# Antibody mutations at a phenylalanine-bearing loop of acylphosphatase

A phenylalanine in a loop marked this site on a bacterial acylphosphatase, offering its aromatic ring to both chains of an antibody Fv. The structures, and the verdicts on whether each mutation strengthened, weakened or preserved binding, were computed rather than measured.

Target: MITANVLILGFVQGIGFRQFIKRNANRLGITGWVKNTEGNRVEAMFSGQKEKIEEMIKLCRKGPFLADIKRVDVEWEQSAQNFETFEIIL

Starting Fv: VH: EVQLVQSGAEVKKPGSSVKVSCKASGGTFSSYYISWVRQAPGQGLEWMGVIRTSSGTTDYAQKFQGRVTITADESTSTAYMELSSLRSEDTAVYYCARGLRYDPSDEGAYWGQGTLVTVSS VL: NFMLTQPHSVSESPGKTVTISCTRSSGSIDDFNVQWYQQRPGSAPTTVIYRNNKRPSGVPDRFSGSIDSSSNSASLTISGLKTEDEADYYCQSIDGDAPEIVFGGGTKLTVL

Structure prediction before any mutation:
Amino acid sequence: MITANVLILGFVQGIGFRQFIKRNANRLGITGWVKNTEGNRVEAMFSGQKEKIEEMIKLCRKGPFLADIKRVDVEWEQSAQNFETFEIIL
Amino acid sequence: EVQLVQSGAEVKKPGSSVKVSCKASGGTFSSYYISWVRQAPGQGLEWMGVIRTSSGTTDYAQKFQGRVTITADESTSTAYMELSSLRSEDTAVYYCARGLRYDPSDEGAYWGQGTLVTVSS
Amino acid sequence: NFMLTQPHSVSESPGKTVTISCTRSSGSIDDFNVQWYQQRPGSAPTTVIYRNNKRPSGVPDRFSGSIDSSSNSASLTISGLKTEDEADYYCQSIDGDAPEIVFGGGTKLTVL
């Protein structure tokens, strides 16, 4: 089990990106959270199997309908954080 | 200021095709989306499809899949919508619109003036 | 696929306030921007609200937009109604899972 912090920049807010991430995280068995942050960004924390988190990151680079992804920044953490579920937060 | 100027009204016979143009000007952009929306007399707005002008990538509403073709010419900043196998039900005002997807550099959507297409025998 | 449901018509007297609702059938309203368009007879639509609650330059501040998570809806509120506000109003949003841009059915505003 490993954790990644992910920051997604581009035209990424108000187009269902957080729901897209939550649905795919649930399908991939990933826990954590996703939120909109200032500057037209989506920020997420993914906890789970490394290979599944890598798949999630590939999905984030594509995004939902009409997303334009400029950059996806990934920071891998050395120690896993534990979450019960995957949630959209404020 | 973003402006969208469309080609003029057309009268068409059933079974023919129509191609409407939409020339965009103003603003500073490296990429944008142009949608086509129609409105039959007395009816609401109906989305037909979208093109990302930098790549030519399109998505079409299921209702129009197979009959609509949307293209763009980046060098002239012009998008085109072609609707084939015209029927009387296709009589409508056809609009191009930019910004039906959120764009942080824009103040919402910008609409062309509309192009009336009349399909009659 | 989802729907945006608006009342067919609303009416109110000059100087009063009207609210036009726009209810999203699936997907959270919080995650999808809502835009509002005014269309006068014979004219193209024009934007009066974008990004849920922002006004373009030139749109009077008596136009306002909001969203409500509990009812999964957006609202366009017009205060200080003027006869020039008589028009059709459309909400619009997108489906993040399917390539679809969706308009509400439209609301005819009559100013009596």

Binder residues carry H: (heavy) or L: (light), and target residues have no prefix. Numbering runs sequentially along each chain.

That phenylalanine, F65, initially lay against H:W47, H:V50, H:D59 and L:P99, while its neighbour L66 met H:Y33, H:R101 and L:I101. CDR-L1 followed the G14–G16 loop, and salt bridges reached R18, R23 and D68.

## Design 1: H:P104M/L:D31I/L:G96V

With H:P104M/L:D31I/L:G96V, predicted association with the target deteriorated. H:P104 had rested on F11, L:D31 had formed a salt bridge with R18, and the L:G96 backbone had hydrogen-bonded to F65. The variant could not be placed reliably, and no single mutation could be blamed.

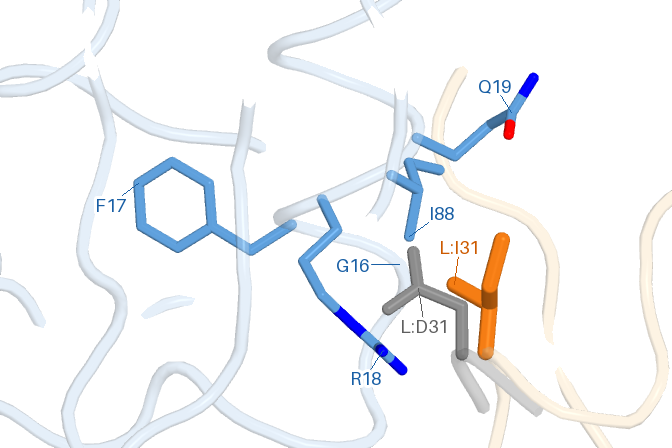
L:D31I near G16, R18 and Q19, with the old side chain gray, the new one orange and target residues blue. In every panel, a dashed line is a polar contact in that particular model; some don't hold up in repeat predictions, and the text doesn't count them.

## Design 2: H:V50S/H:R101P/L:D31N

Here H:V50S/H:R101P/L:D31N was examined, and computed binding was essentially unaffected. H:S50 and H:W47 lost touch with F65. H:P101 still met L66 but gave up arginine's hydrogen bond there, its F11 contact and its D68 salt bridge. L:N31 replaced the R18 salt bridge with hydrogen bonds to R18 and Q19. The contacts did not explain why these losses cost so little, and the starting design was retained.

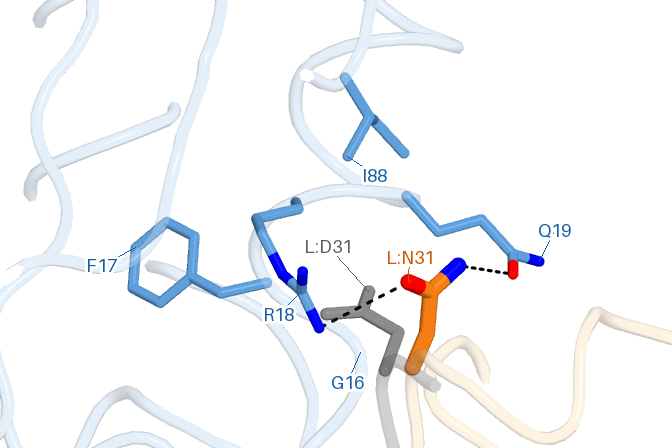
L:D31N beside G16, R18 and Q19.

## Design 3: L:G96T

With L:G96T, the modelled binder gripped about as well as before. This CDR-L3 position traded its backbone hydrogen bond with F65 for packing against G16 and P64, plausibly an even exchange. The mutation was not kept.

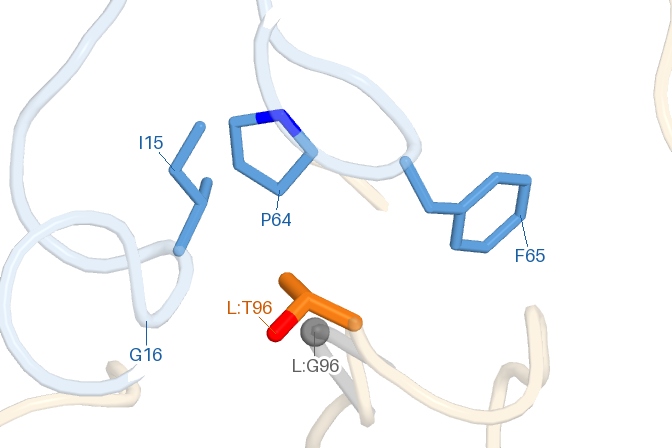
L:G96T among I15, G16, P64 and F65.

## Design 4: L:S28N

L:S28N left the predicted hold much as it was in the best design so far. Serine and asparagine, both small and polar, only grazed Q19 from CDR-L1, suggesting a peripheral position. Serine stayed.

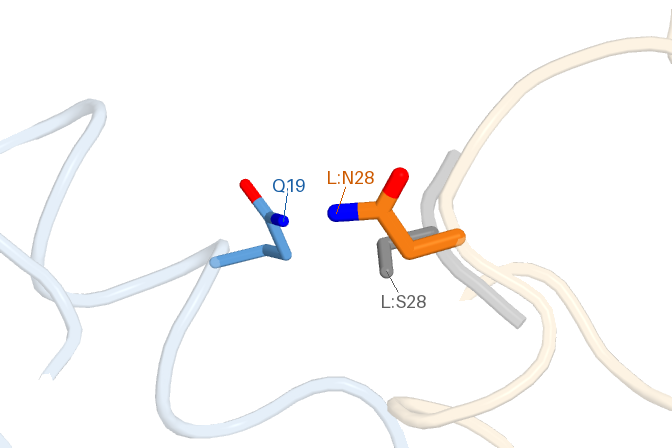
L:S28N near Q19.

## Design 5: H:D103N

With H:D103N, predicted association deteriorated sharply. This CDR-H3 aspartate had made no consistent target contact, and the variant had no dependable pose, so contacts offered no explanation. Asparagine nearly preserves aspartate's shape, which hinted that the charge mattered.

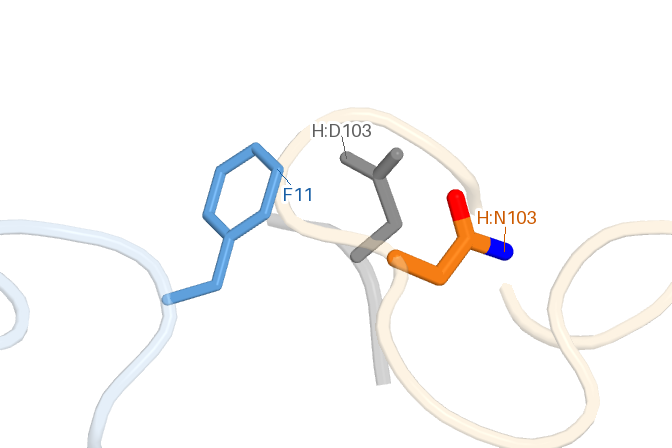
H:D103N near F11, laid onto the earlier design's pose.

## Design 6: H:D103M

When H:D103M was examined, computed binding was greatly diminished. Methionine put a flexible nonpolar chain in place of the carboxylate, and no convincing complex emerged. The aspartate may have helped shape its own loop.

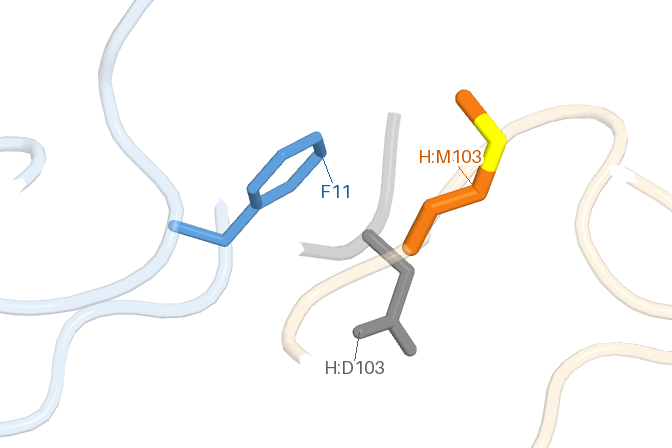
H:D103M near F11.

## Design 7: H:D59I/L:D31E/L:A98M

With H:D59I/L:D31E/L:A98M, the binder was predicted to grip worse. H:D59 had pressed against F65, and L:A98 had brushed it. Glutamate preserved the charge of L:D31, although its extra length might have disturbed the fit against G16, R18 and Q19. With the mutations combined and the pose uncertain, the cause remained open.

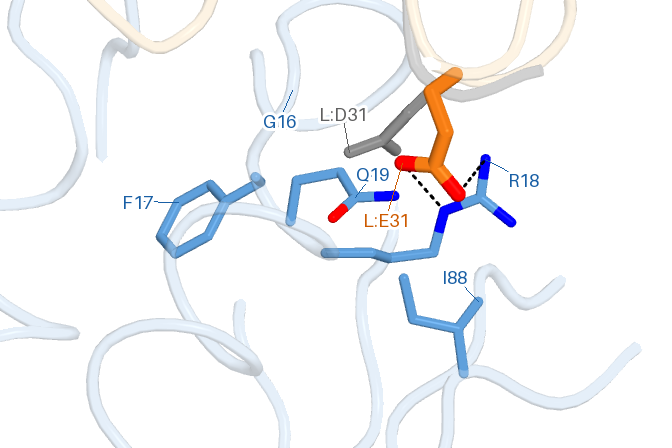
L:D31E beside G16, R18 and Q19.

## Design 8: H:D103T

H:D103T left the expected hold far looser than in the best design so far, and no trustworthy pose was found. Threonine is short and can hydrogen-bond, so polarity alone apparently could not replace aspartate.

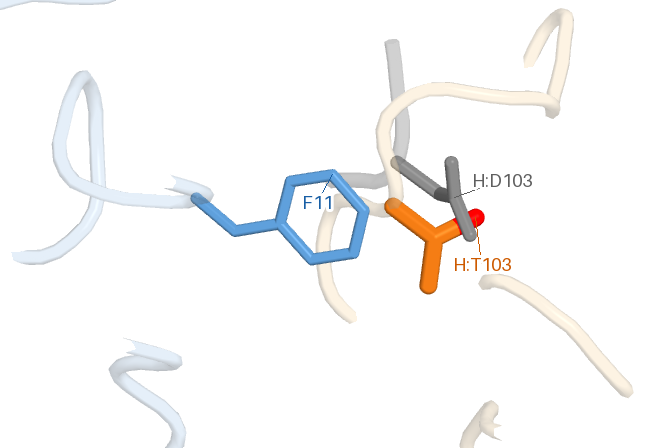
H:D103T near F11, superimposed on the earlier design's pose.

## Design 9: H:D103L

With H:D103L, modelled association deteriorated severely, leaving the new contacts undefined. Leucine branches at the same carbon as aspartate but is nonpolar. Like the earlier replacements it lacked the carboxylate, the simplest inferred cause of their shared outcome.

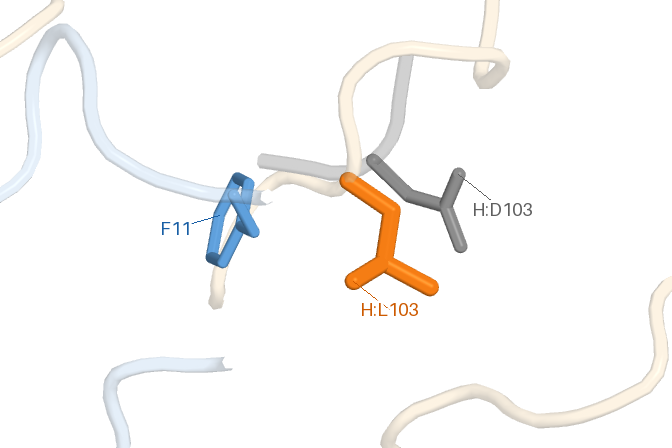
H:D103L near F11.

## Design 10: L:D97Q

Here L:D97Q was examined, and predicted binding was about unchanged. The CDR-L3 salt bridge to R23 became a glancing contact, while L:D31 lost some contact with G16 and R18 and gained a hydrogen bond to Q19. The R23 bridge appeared dispensable, but the mutation was not adopted.

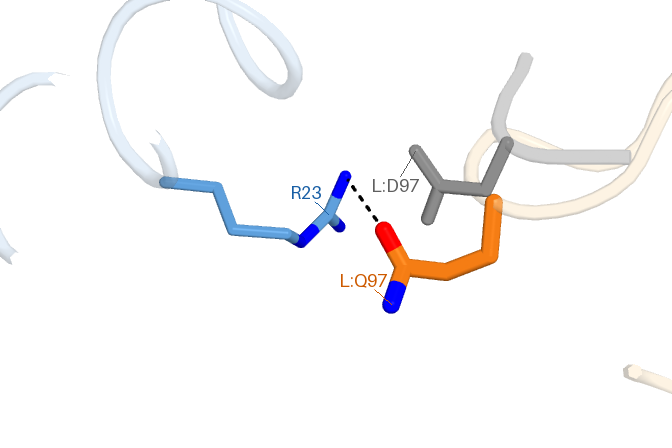
L:D97Q beside R23.

## Design 11: L:G27S/L:G96F/L:I101T

With L:G27S/L:G96F/L:I101T, the modelled binder gripped worse. L:G27 had made no lasting target contact, L:G96 had bonded to the F65 backbone, and L:I101 had leaned on L66. Phenylalanine might have crowded the interface, or threonine weakened its nonpolar packing, but no reliable structure was available to check. The starting design remained the best so far.

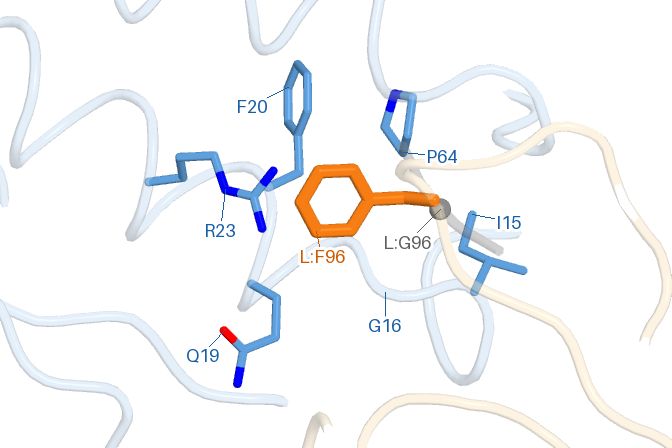
L:G96F among I15, Q19, F20, R23 and P64.

## Design 12: L:N33Y

L:N33Y left the predicted hold tighter, making this the best design so far. The CDR-L1 tyrosine kept asparagine's packing and backbone hydrogen bond with G14 and also reached Q13. A ring offers more surface for packing, though this comparison could not establish that the added contact caused the gain.

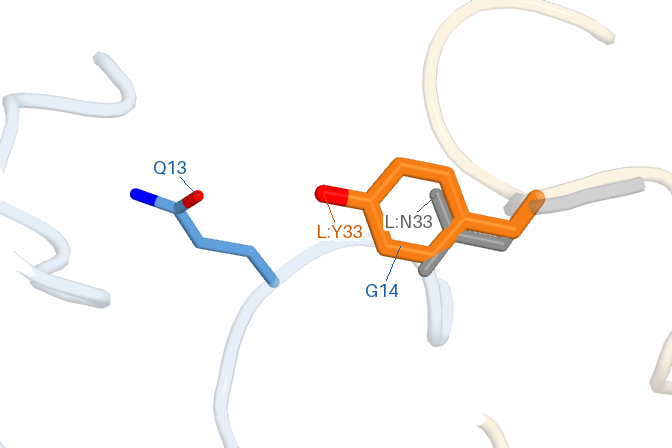
L:N33Y beside Q13 and G14.

## Design 13: L:Y33D

With L:Y33D, computed association seemed to hold. Aspartate kept the G14 interactions but no longer reached Q13, so packing against Q13 could not by itself explain the results at this position. Tyrosine was carried forward.

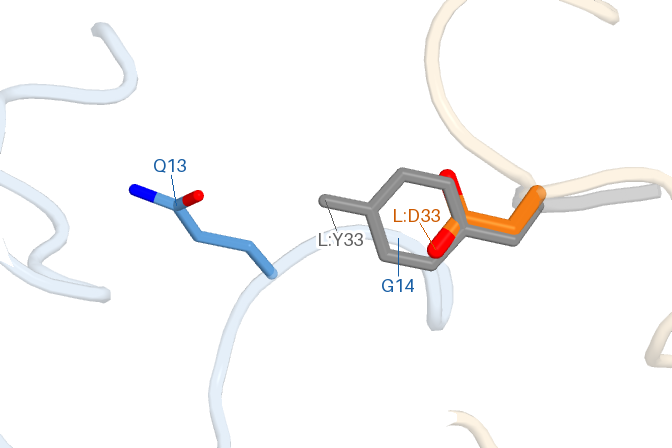
L:Y33D beside Q13 and G14.

## Design 14: H:R52N/L:F32L/L:D97E

When H:R52N/L:F32L/L:D97E was examined, predicted binding was much diminished. H:R52 had paired with D68 and L:D97 with R23, while L:F32 had covered I15, G16 and Q19. The variant had no well-defined pose. Losing the broad aromatic face was a plausible cause, but that mutation was never tested alone.

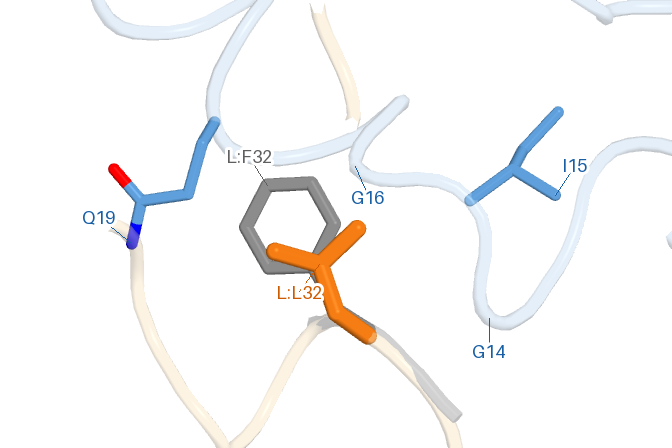
L:F32L beside G14, I15, G16 and Q19.

## Design 15: H:Y102A

With H:Y102A, the binder was predicted to grip better, and this became the best design so far. The tyrosine had had no stable target partner, and alanine only skimmed F11. Elsewhere, L:I94 switched from I15 to F65, H:R101 lost contact with I15, and the H:R52 salt bridge to D68 disappeared. Removing bulk from CDR-H3 may have let the interface settle differently.

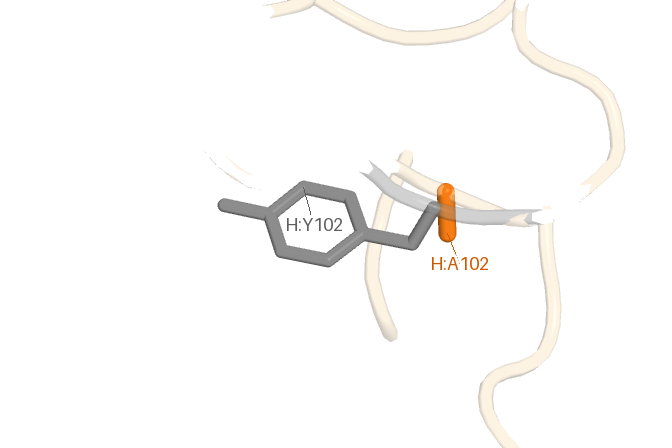
H:Y102A, with no target residue close enough to draw.

## Design 16: L:G96T

L:G96T, now alongside L:Y33 and H:A102, left the computed hold about as it was. Glycine had lightly touched I15 in this background, and threonine added only faint contacts with R23 and P64, while L:D31 stopped packing against Q19. Threonine was again tolerated but not kept.

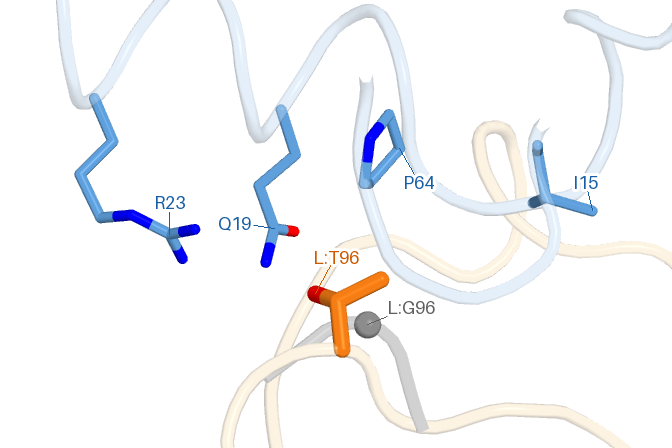
L:G96T among I15, Q19, R23 and P64.

## Design 17: H:A102W/H:D103Y/L:D31W

With H:A102W/H:D103Y/L:D31W, predicted association deteriorated steeply. Large aromatics replaced the small residues brushing F11 and the aspartate paired with R18, and no credible pose resulted. Losing H:D103 might have sufficed, given its earlier variants, though crowding could also have contributed.

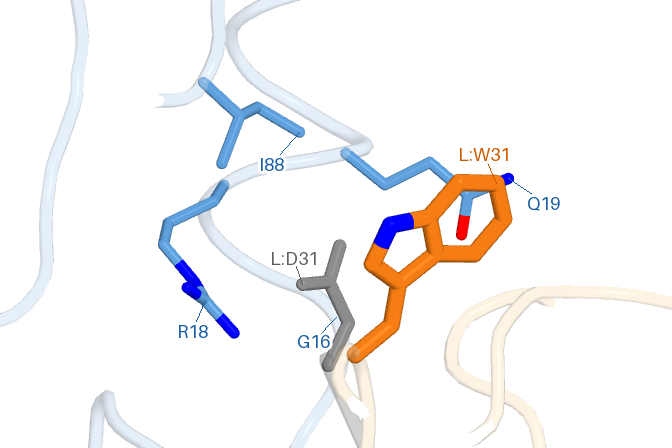
L:D31W beside G16, R18, Q19 and I88.

## Design 18: L:G96A/L:P99E/L:E100A

Here L:G96A/L:P99E/L:E100A was examined. Computed binding was enhanced, and the mutations were kept. L:A96 lost glycine's faint contact with I15, L:E99 lay against F65 as proline had, and L:A100 only grazed that ring, like the glutamate before it. H:Y33 gained packing against D68, and L:I94 regained I15. A reshaped CDR-L3 may have seated the binder better, but no mutation could be credited individually.

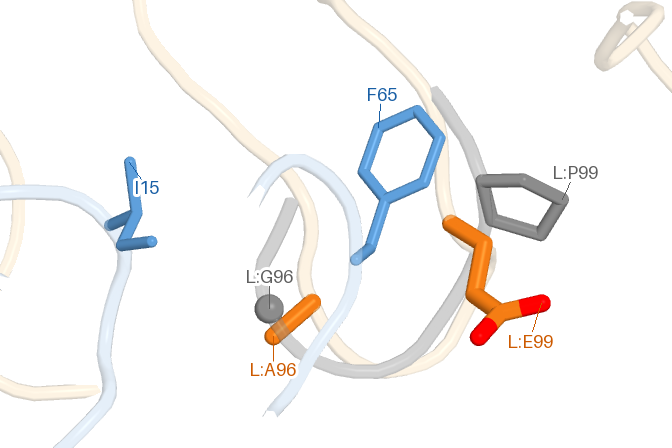
L:P99E and L:G96A near I15 and F65.

## The resulting Fv

Design 18 was the best overall, carrying H:Y102A/L:N33Y/L:G96A/L:P99E/L:E100A. It was predicted to bind far better than the start, with a confidently modelled interface.

Final Fv: VH: EVQLVQSGAEVKKPGSSVKVSCKASGGTFSSYYISWVRQAPGQGLEWMGVIRTSSGTTDYAQKFQGRVTITADESTSTAYMELSSLRSEDTAVYYCARGLRADPSDEGAYWGQGTLVTVSS VL: NFMLTQPHSVSESPGKTVTISCTRSSGSIDDFYVQWYQQRPGSAPTTVIYRNNKRPSGVPDRFSGSIDSSSNSASLTISGLKTEDEADYYCQSIDADAEAIVFGGGTKLTVL

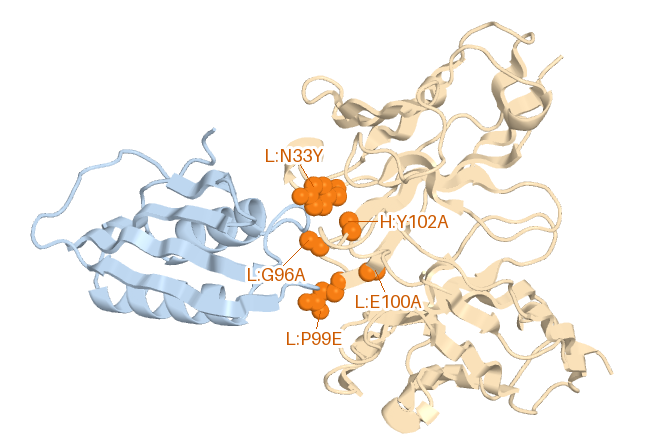
The final complex, with the target pale blue, the binder pale orange and side chains that differ from the start as orange spheres.

## What this target wanted from a binder

The predictions favored a largely aromatic and aliphatic surround for F65 and L66, supplied by H:Y33, H:W47, L:I94 and L:I101, with H:D59 and L:E99 also lying against the ring. H:R101 and H:P104 covered F11, and the arginine also paired with D68, although proline was tolerated there in one combination.

Along G14–G16 they favored backbone hydrogen bonds from CDR-L1, with a short polar residue at L:31 facing R18, phenylalanine at L:32, and tyrosine or aspartate at L:33. Individual salt bridges to R18, R23 and D68 appeared negotiable.

Alanine was preferred to tyrosine at H:102, and glycine, alanine or threonine suited L:96. Bulky nonpolar residues at L:31, and valine or phenylalanine at L:96, called for caution, having appeared only in combinations predicted to bind worse. The clearest thing to avoid was replacing H:D103: it scarcely met the target, yet every substitution tried sharply weakened predicted binding.